# Shaping a minibinder against a MYM-type domain-containing protein

The surface this binder covers, on a MYM-type domain-containing protein from Acidobacteriota, combines an exposed strand edge with a neighbouring helix. Leucines and aromatic residues lie across it, interspersed with polar and charged side chains.

Target sequence: MDAGPSNLANPFYRCAGPNCGVQKGSTDRWWLMWTSFGEYNRPLLYLCAWDEEIAQKEGTLHLCGERCAQRLQSQFMGNVRESQFKRTGA

Starting binder, 74 residues: LKSEKELREMLRKLAKNPKHMRELFAEAKKTKSILIIDPDGNMEYSAQDKGYYYIFYYKAKKDELTLLFKIKKQ

The predicted pose of the binder on its target:
Amino acid sequence: MDAGPSNLANPFYRCAGPNCGVQKGSTDRWWLMWTSFGEYNRPLLYLCAWDEEIAQKEGTLHLCGERCAQRLQSQFMGNVRESQFKRTGA
Amino acid sequence: LKSEKELREMLRKLAKNPKHMRELFAEAKKTKSILIIDPDGNMEYSAQDKGYYYIFYYKAKKDELTLLFKIKKQ
């Protein structure tokens, strides 16, 4: 059981949706979501259809459907409002 | 590719309630779209058709869609 590059250490994808955890089949059509930062360090939420190259990037969330994407978007908006992005600290 | 009016309506609905993700998913499959959402619900939406790549920006408070870029493919 050899570990490849970090993006290939786990070739099985699981849905990151709250209370989901479904494993992706090879022919399933899934979605990708991640966060990044724009101007002035504003957090941005990205959503797109499955692309294997993007799926393997560190920090990318794998989603089985729109319900899970909906819940994560709601969490993103809630976290922004509540925490103002984790104040800098240890 | 949706018309600009239809795209604005889709993004307006999504900005108000994430439950409208279903319509986005149907459209994104056809156009290889990427959606970027900021904390205020504003959105950058990239899409493509046979001839062009498009980047739109949606301002949620104003319900206003603007075409930022239209780039001819190859």

The binder's first strand pairs with the target's backbone at Leu45 and Leu47, while its second helix stretches from target Trp31 to Gln73. All structures and binding outcomes here are computed, not measured. Each trial alters the parent sequence, meaning the best binder so far.

## Trial 1: proline 18 to glutamine, lysine 29 to tryptophan, proline 39 to tryptophan

How would you characterise the effect on binding?

Result: Predicted binding is greatly impaired. In the parent, Pro18 rests on target Gln70 and Gln73, Lys29 on target Trp31, and Pro39 on target Pro43 and Val80. The variant cannot be placed reliably. Losing two rigid prolines may matter, but no substitution is isolated.

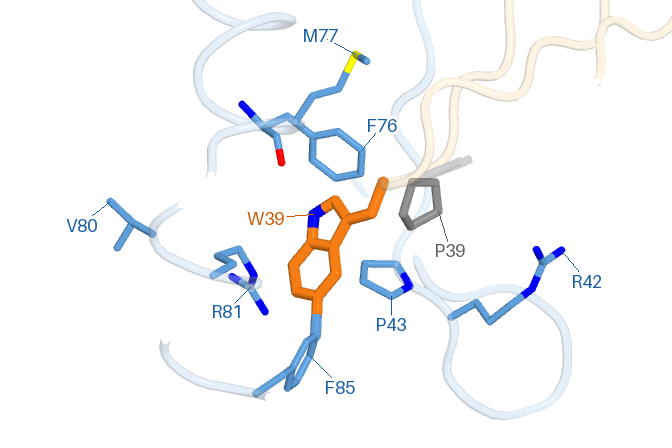
Proline 39 to tryptophan, with the old side chain gray, the new one orange, and target residues, including Pro43 and Val80, blue. The close-ups each come from a single predicted structure, whose polar contacts are dashed; some don't hold up in repeat predictions, and the text doesn't count them.

## Trial 2: arginine 22 to lysine, lysine 29 to threonine, leucine 35 to alanine

Is this a gain or a loss, in your view?

Result: A predicted wash, so the parent stays. Lys22 still touches target Glu66 but loses the salt bridge. Thr29 removes a positive charge near target Arg29 while giving up target Trp31, and Ala35 keeps the backbone hydrogen bond to target Leu47. Benefits and costs may cancel.

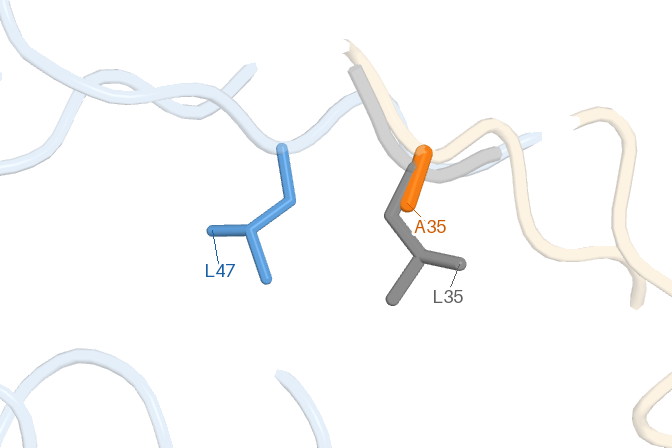
Leucine 35 to alanine, beside target Leu47.

## Trial 3: leucine 35 to valine

Would you expect this to help the binder engage?

Result: No, it is predicted to hinder engagement severely. Leu35 bonds to target Leu47 through its backbone, whereas the valine variant finds no dependable pose. The contacts do not explain why. Since alanine is tolerated in trial 2, valine's branching next to the backbone may be responsible.

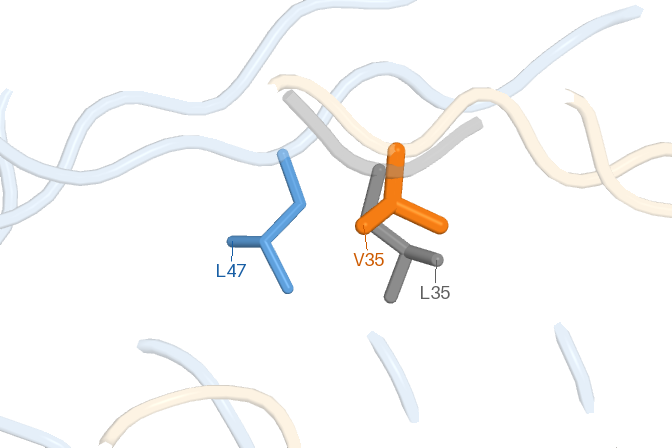
Leucine 35 to valine, beside target Leu47.

## Trial 4: isoleucine 34 to threonine, glycine 41 to proline

Is this binder tighter or looser than its parent?

Result: Much looser, by prediction. Ile34 lies against target Cys48 and Gly41 grazes target Met77, but the variant's placement is uncertain. Threonine reduces hydrophobic surface and proline restricts the backbone, so either could be at fault.

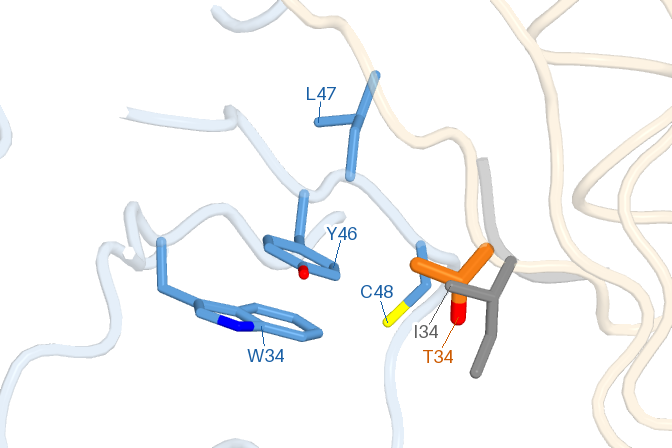
Isoleucine 34 to threonine, near target Tyr46, Leu47 and Cys48.

## Trial 5: phenylalanine 25 to methionine

Which binds more strongly, variant or parent?

Result: The variant is predicted to be far stronger and becomes the parent sequence. Met25 keeps phenylalanine's contacts with target Trp31, Leu47, Glu66 and Ala69, dropping Gly65. Binder Leu35 gains packing on target Leu47, although binder Pro18 and Met21 lose some contacts. A flexible hydrophobic chain may fit this patch better than a rigid ring.

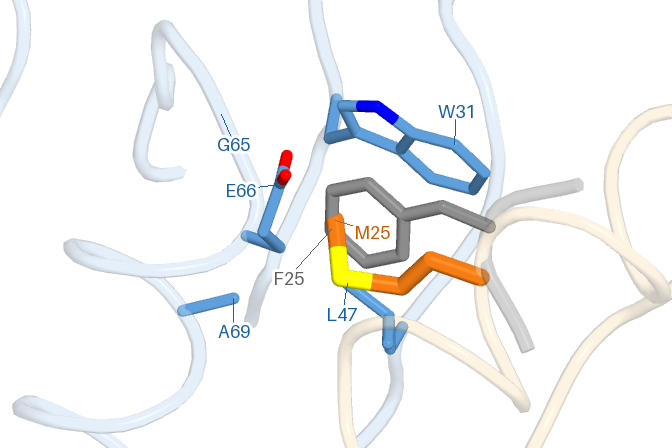
Phenylalanine 25 to methionine, among target Trp31, Leu47, Glu66 and Ala69.

## Trial 6: alanine 26 to glutamate, alanine 28 to isoleucine, lysine 29 to glutamate

True or false: these substitutions impair recognition?

Result: False; predicted recognition improves, and all three are carried forward. Where Ala28 only brushes target Trp31, Ile28 reaches target Leu47 and Cys48. Glu29 trades target Trp31 for Ala49 and replaces a like-charge encounter with a salt bridge to target Arg29. Both plausibly contribute, while position 26 makes no lasting contact either way.

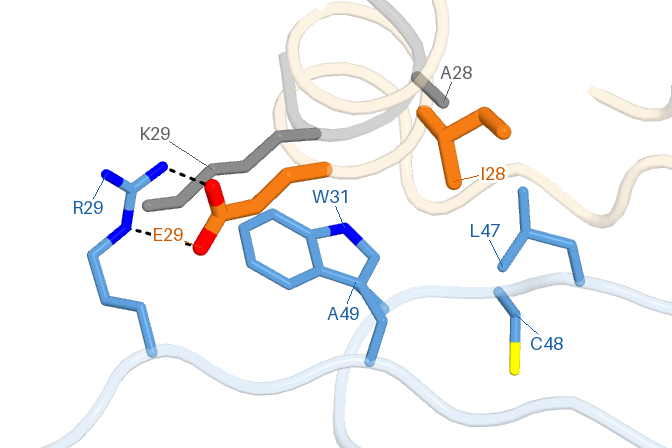
Lysine 29 to glutamate and alanine 28 to isoleucine, with target Arg29, Leu47 and Cys48.

## Trial 7: leucine 35 to glutamate, isoleucine 37 to threonine

What is the binding outcome here?

Result: Modelled binding is badly impaired. Leu35 and Ile37 bond to the target's strand and pack against its Leu47 and Gln73, respectively. No trustworthy pose remains, perhaps because polar side chains are costly to bury here.

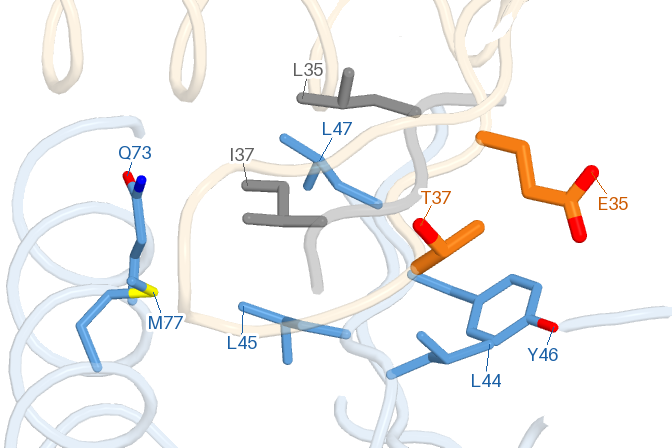
Leucine 35 to glutamate and isoleucine 37 to threonine, overlaid on the parent's pose by target Leu45, Leu47 and Gln73.

## Trial 8: methionine 21 to threonine, glutamate 29 to isoleucine

Would you call this pair a gain or a loss?

Result: A large predicted loss. Met21 covers target Ala69, Gln70 and Gln73, whereas the shorter Thr21 scarcely reaches the last of these. Ile29 meets target Trp31 and Ala49 but cannot form the salt bridge. Either sacrifice could account for the decline.

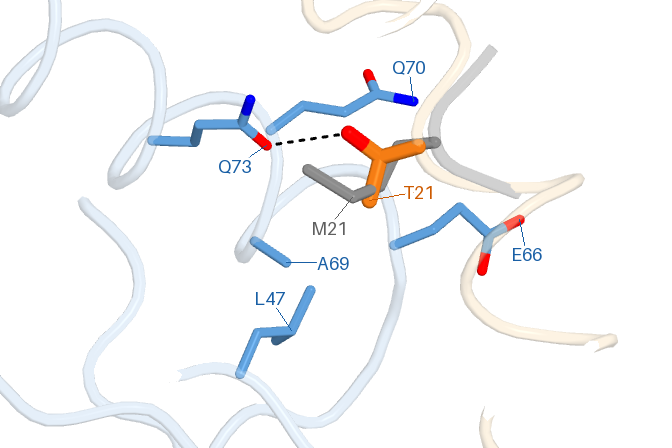
Methionine 21 to threonine, facing target Ala69, Gln70 and Gln73.

## Trial 9: isoleucine 37 to glutamate

Should this substitution help engagement?

Result: No, computed engagement is far poorer. Ile37 bonds to the backbone of target Leu45 and leans on target Gln73. Glu37 holds no steady contact, and the binder shifts. The paired strands probably cannot accommodate a charge here.

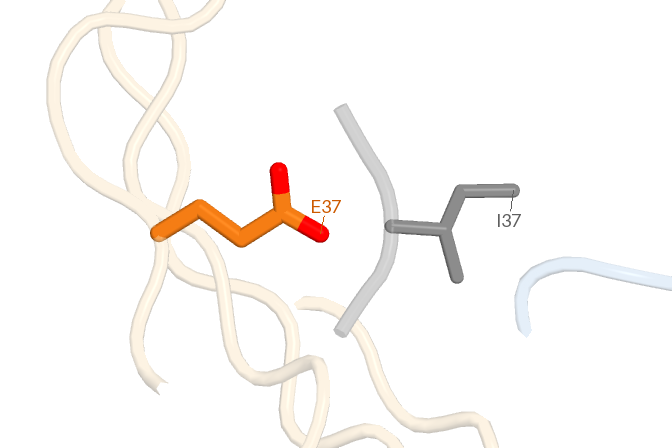
Isoleucine 37 to glutamate, with the parent overlaid on the variant's pose and no target residue near enough to draw.

## Trial 10: glutamate 29 to tryptophan, isoleucine 36 to valine, isoleucine 37 to leucine

Tighter or looser than the parent sequence?

Result: Neither; predicted affinity is similar, and the parent stays. Trp29 gives up the salt bridge but spreads over target Arg29, Trp31, Ala49 and Trp50, which may compensate. Val36 retains contact with target Leu44 and Tyr46, and Leu37 preserves the strand pairing.

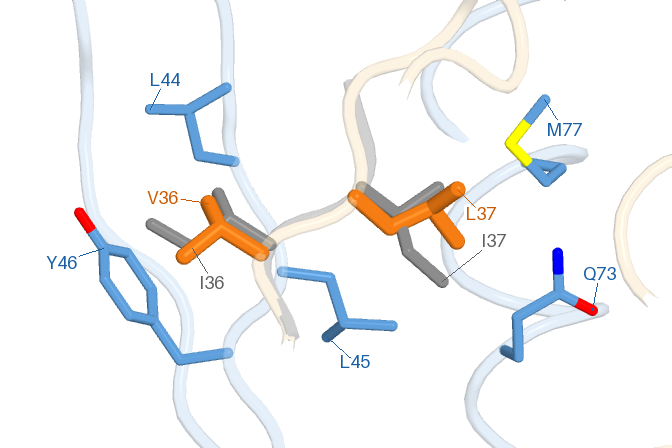
Isoleucine 36 to valine and isoleucine 37 to leucine, along target Leu44, Leu45 and Tyr46.

## Trial 11: isoleucine 37 to leucine

How does this substitution alone rank against the parent?

Result: They look equivalent in the prediction, so isoleucine stays. Leu37 keeps the backbone bond to target Leu45 and the contact with target Gln73, and adds packing on that leucine. Either hydrophobic isomer seems to serve.

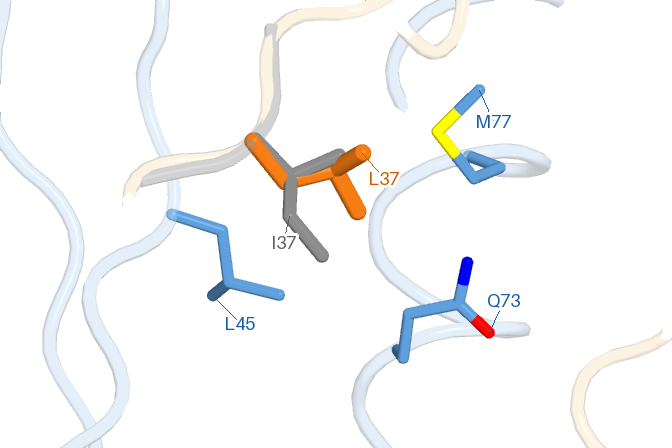
Isoleucine 37 to leucine, with target Leu45, Gln73 and Met77.

## Trial 12: methionine 21 to tyrosine, methionine 25 to phenylalanine, proline 39 to leucine

True or false: this combination impairs recognition?

Result: True, predicted recognition suffers. Tyr21 adds contacts with target Leu47 and Glu66 and a hydrogen bond to target Gln73. Phe25 regains target Gly65, and Leu39 exchanges target Arg42 for Phe76. Binder Asp40, however, loses its salt bridge to target Arg42. Broader contact need not mean a better fit.

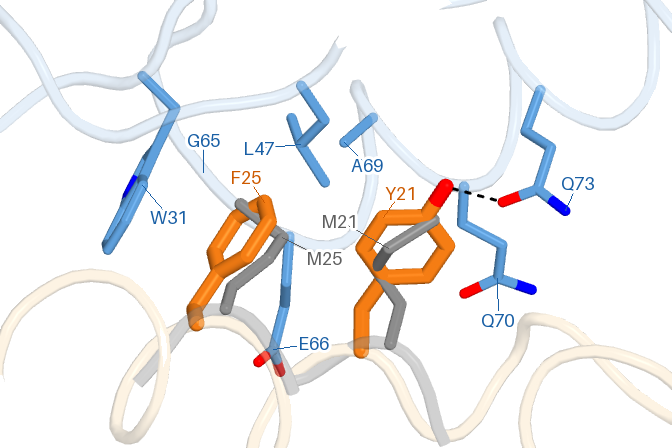
Methionine 21 to tyrosine and methionine 25 to phenylalanine, with target Trp31, Leu47 and Gln73.

## Trial 13: isoleucine 28 to asparagine, glutamate 29 to lysine, isoleucine 34 to histidine

How would you describe binding after these substitutions?

Result: Severely impaired, as modelled. In the parent, Ile28 sits on target Leu47 and Cys48, Glu29 pairs with target Arg29, and Ile34 skims the target's strand. The variant has no convincing placement. Lost hydrophobic packing and renewed charge repulsion are plausible causes.

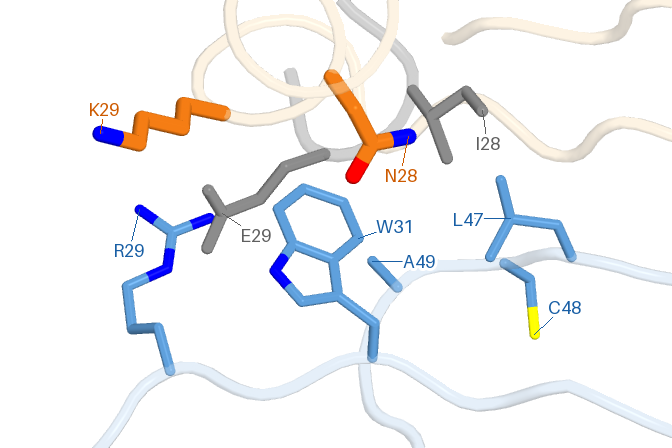
Isoleucine 28 to asparagine and glutamate 29 to lysine, near target Arg29, Leu47 and Cys48.

## Trial 14: methionine 21 to glutamine, leucine 35 to asparagine, aspartate 40 to methionine

Does binding gain or lose?

Result: It is predicted to lose heavily. Gln21 hydrogen-bonds to target Gln73 but leaves target Ala69. Asn35 keeps the backbone bond to target Leu47 without the packing, and Met40 forfeits the salt bridge to target Arg42. Hydrogen bonding apparently cannot offset these combined losses.

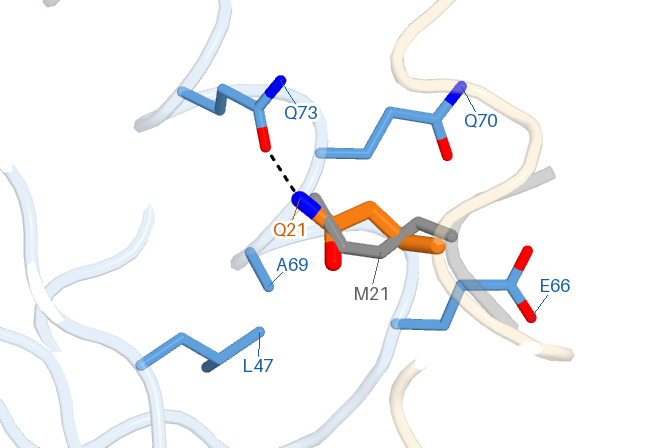
Methionine 21 to glutamine, facing target Ala69, Gln70 and Gln73.

## Trial 15: lysine 5 to glutamate

Would you expect this charge reversal to help?

Result: No, predicted engagement seems unaffected, and lysine stays. Position 5, in the binder's first helix, has no persistent target contact with either charge.

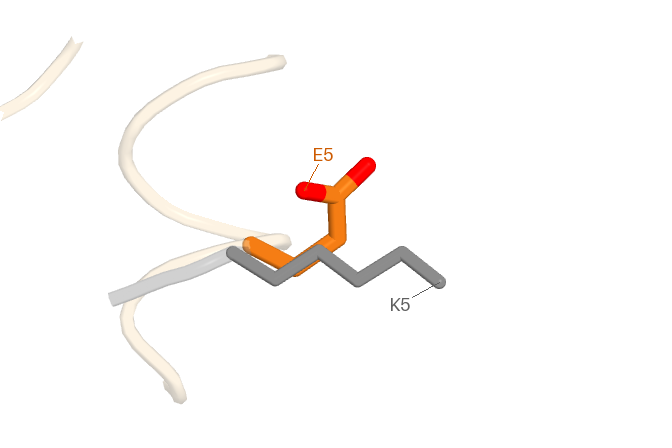
Lysine 5 to glutamate, with no target residue near enough to draw.

## Trial 16: arginine 22 to serine

Is the serine variant tighter or looser?

Result: Neither; computed affinity roughly matches the parent's, and arginine stays. Ser22 still touches target Glu66, without the salt bridge. As trial 2 also suggests, that bridge seems dispensable.

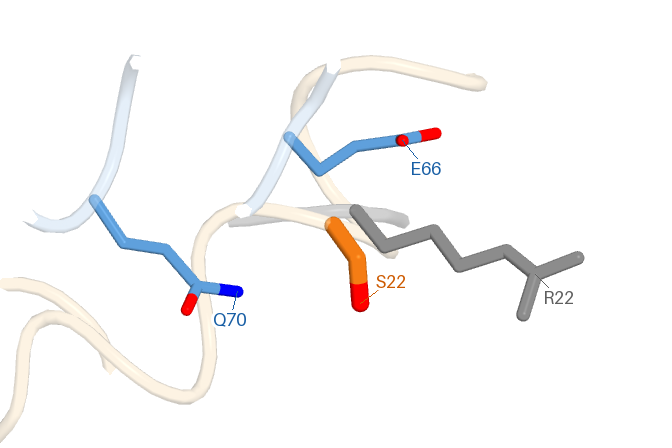
Arginine 22 to serine, beside target Glu66 and Gln70.

## Trial 17: methionine 21 to leucine, isoleucine 36 to tyrosine, isoleucine 37 to methionine

Which would you rank higher, parent or variant?

Result: The parent is predicted to bind far more strongly. The variant sits differently: Leu21 and Met37 lose their hold on the target's helix and strand, and position 36 moves from target Leu44 and Tyr46 to target Phe37. Shape appears to matter as well as hydrophobicity, though no single substitution can be blamed.

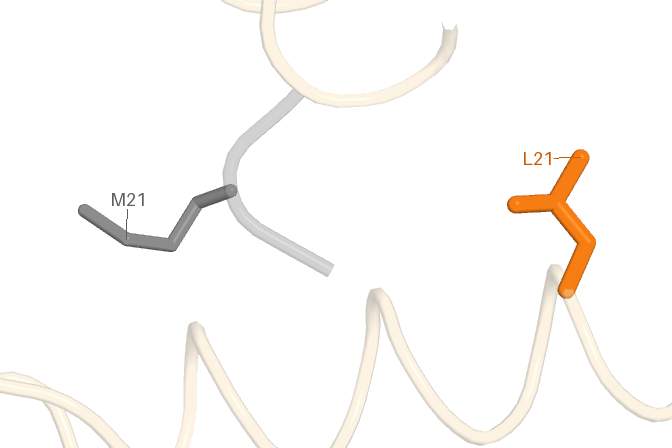
Methionine 21 to leucine, with the parent overlaid on the variant's pose and no target residue near enough to draw.

## Trial 18: methionine 25 to phenylalanine

True or false: this substitution impairs recognition?

Result: True, modelled recognition declines. Phe25 touches everything Met25 does, plus target Gly65, so the contacts alone offer no explanation. The direction agrees with trial 5 and suggests that phenylalanine contributes to the decline in trial 12.

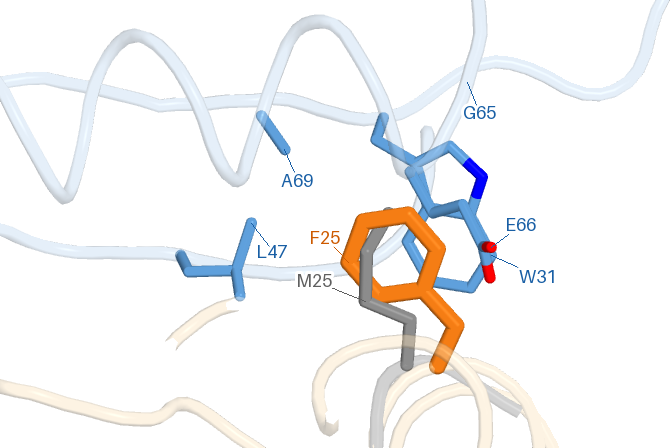
Methionine 25 to phenylalanine, among target Trp31, Leu47, Gly65 and Ala69.

## Trial 19: leucine 14 to alanine, methionine 21 to tyrosine

How would you characterise this pair's effect?

Result: Predicted binding improves, and both substitutions are kept. Tyr21 retains target Ala69 and Gln70, adds target Leu47 and Glu66, and hydrogen-bonds to target Gln73. A ring bearing a hydroxyl plausibly suits this mixed surface. Position 14 only grazes the target, at Gln73 before and Gln70 after, but alanine may make room for the ring, so the credit belongs to the pair.

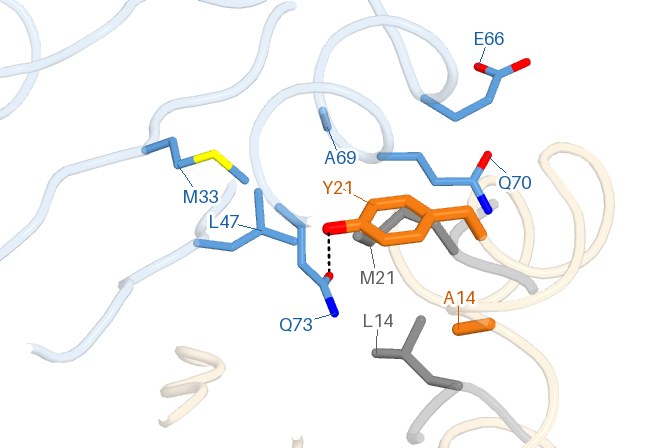
Methionine 21 to tyrosine and leucine 14 to alanine, with target Leu47, Glu66, Gln70 and Gln73.

## What this target wants

The best design overall comes from trial 19: LKSEKELREMLRKAAKNPKHYRELMEEIEKTKSILIIDPDGNMEYSAQDKGYYYIFYYKAKKDELTLLFKIKKQ

It carries Ala14, Tyr21, Met25, Glu26, Ile28 and Glu29, ranks far above the start, and has a confidently predicted interface.

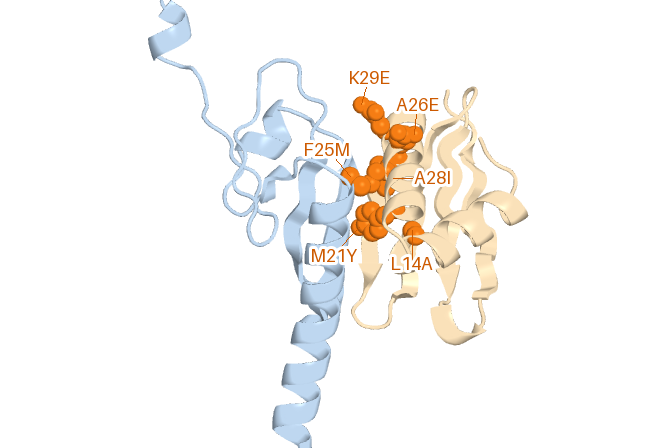
The final complex, with the target pale blue, the binder pale orange, and side chains that differ from the start as orange spheres.

Along the binder's second helix, the predictions favor methionine over phenylalanine at 25, against target Trp31 and Ala69. They favor tyrosine at 21, together with alanine at 14, for packing and a hydrogen bond to target Gln73. Hydrophobic Ile28 on target Leu47 and Cys48 and acidic Glu29 opposite target Arg29 are favored as a set with Glu26.

Along the binder's first strand, they favor backbone pairing with target Leu45 and Leu47, supported by leucine at 35, a compact hydrophobic residue at 36, and isoleucine or leucine at 37. The best design also keeps Asp38, Pro39 and Asp40 around target Arg42, though none is tested alone. Binder positions 5 and 22 appear permissive.

The clearest things to avoid are valine at 35, glutamate at 37 and phenylalanine at 25. Combinations that put threonine or glutamine at 21, or polar residues at 28, 34 or 35, are also predicted to bind much more weakly.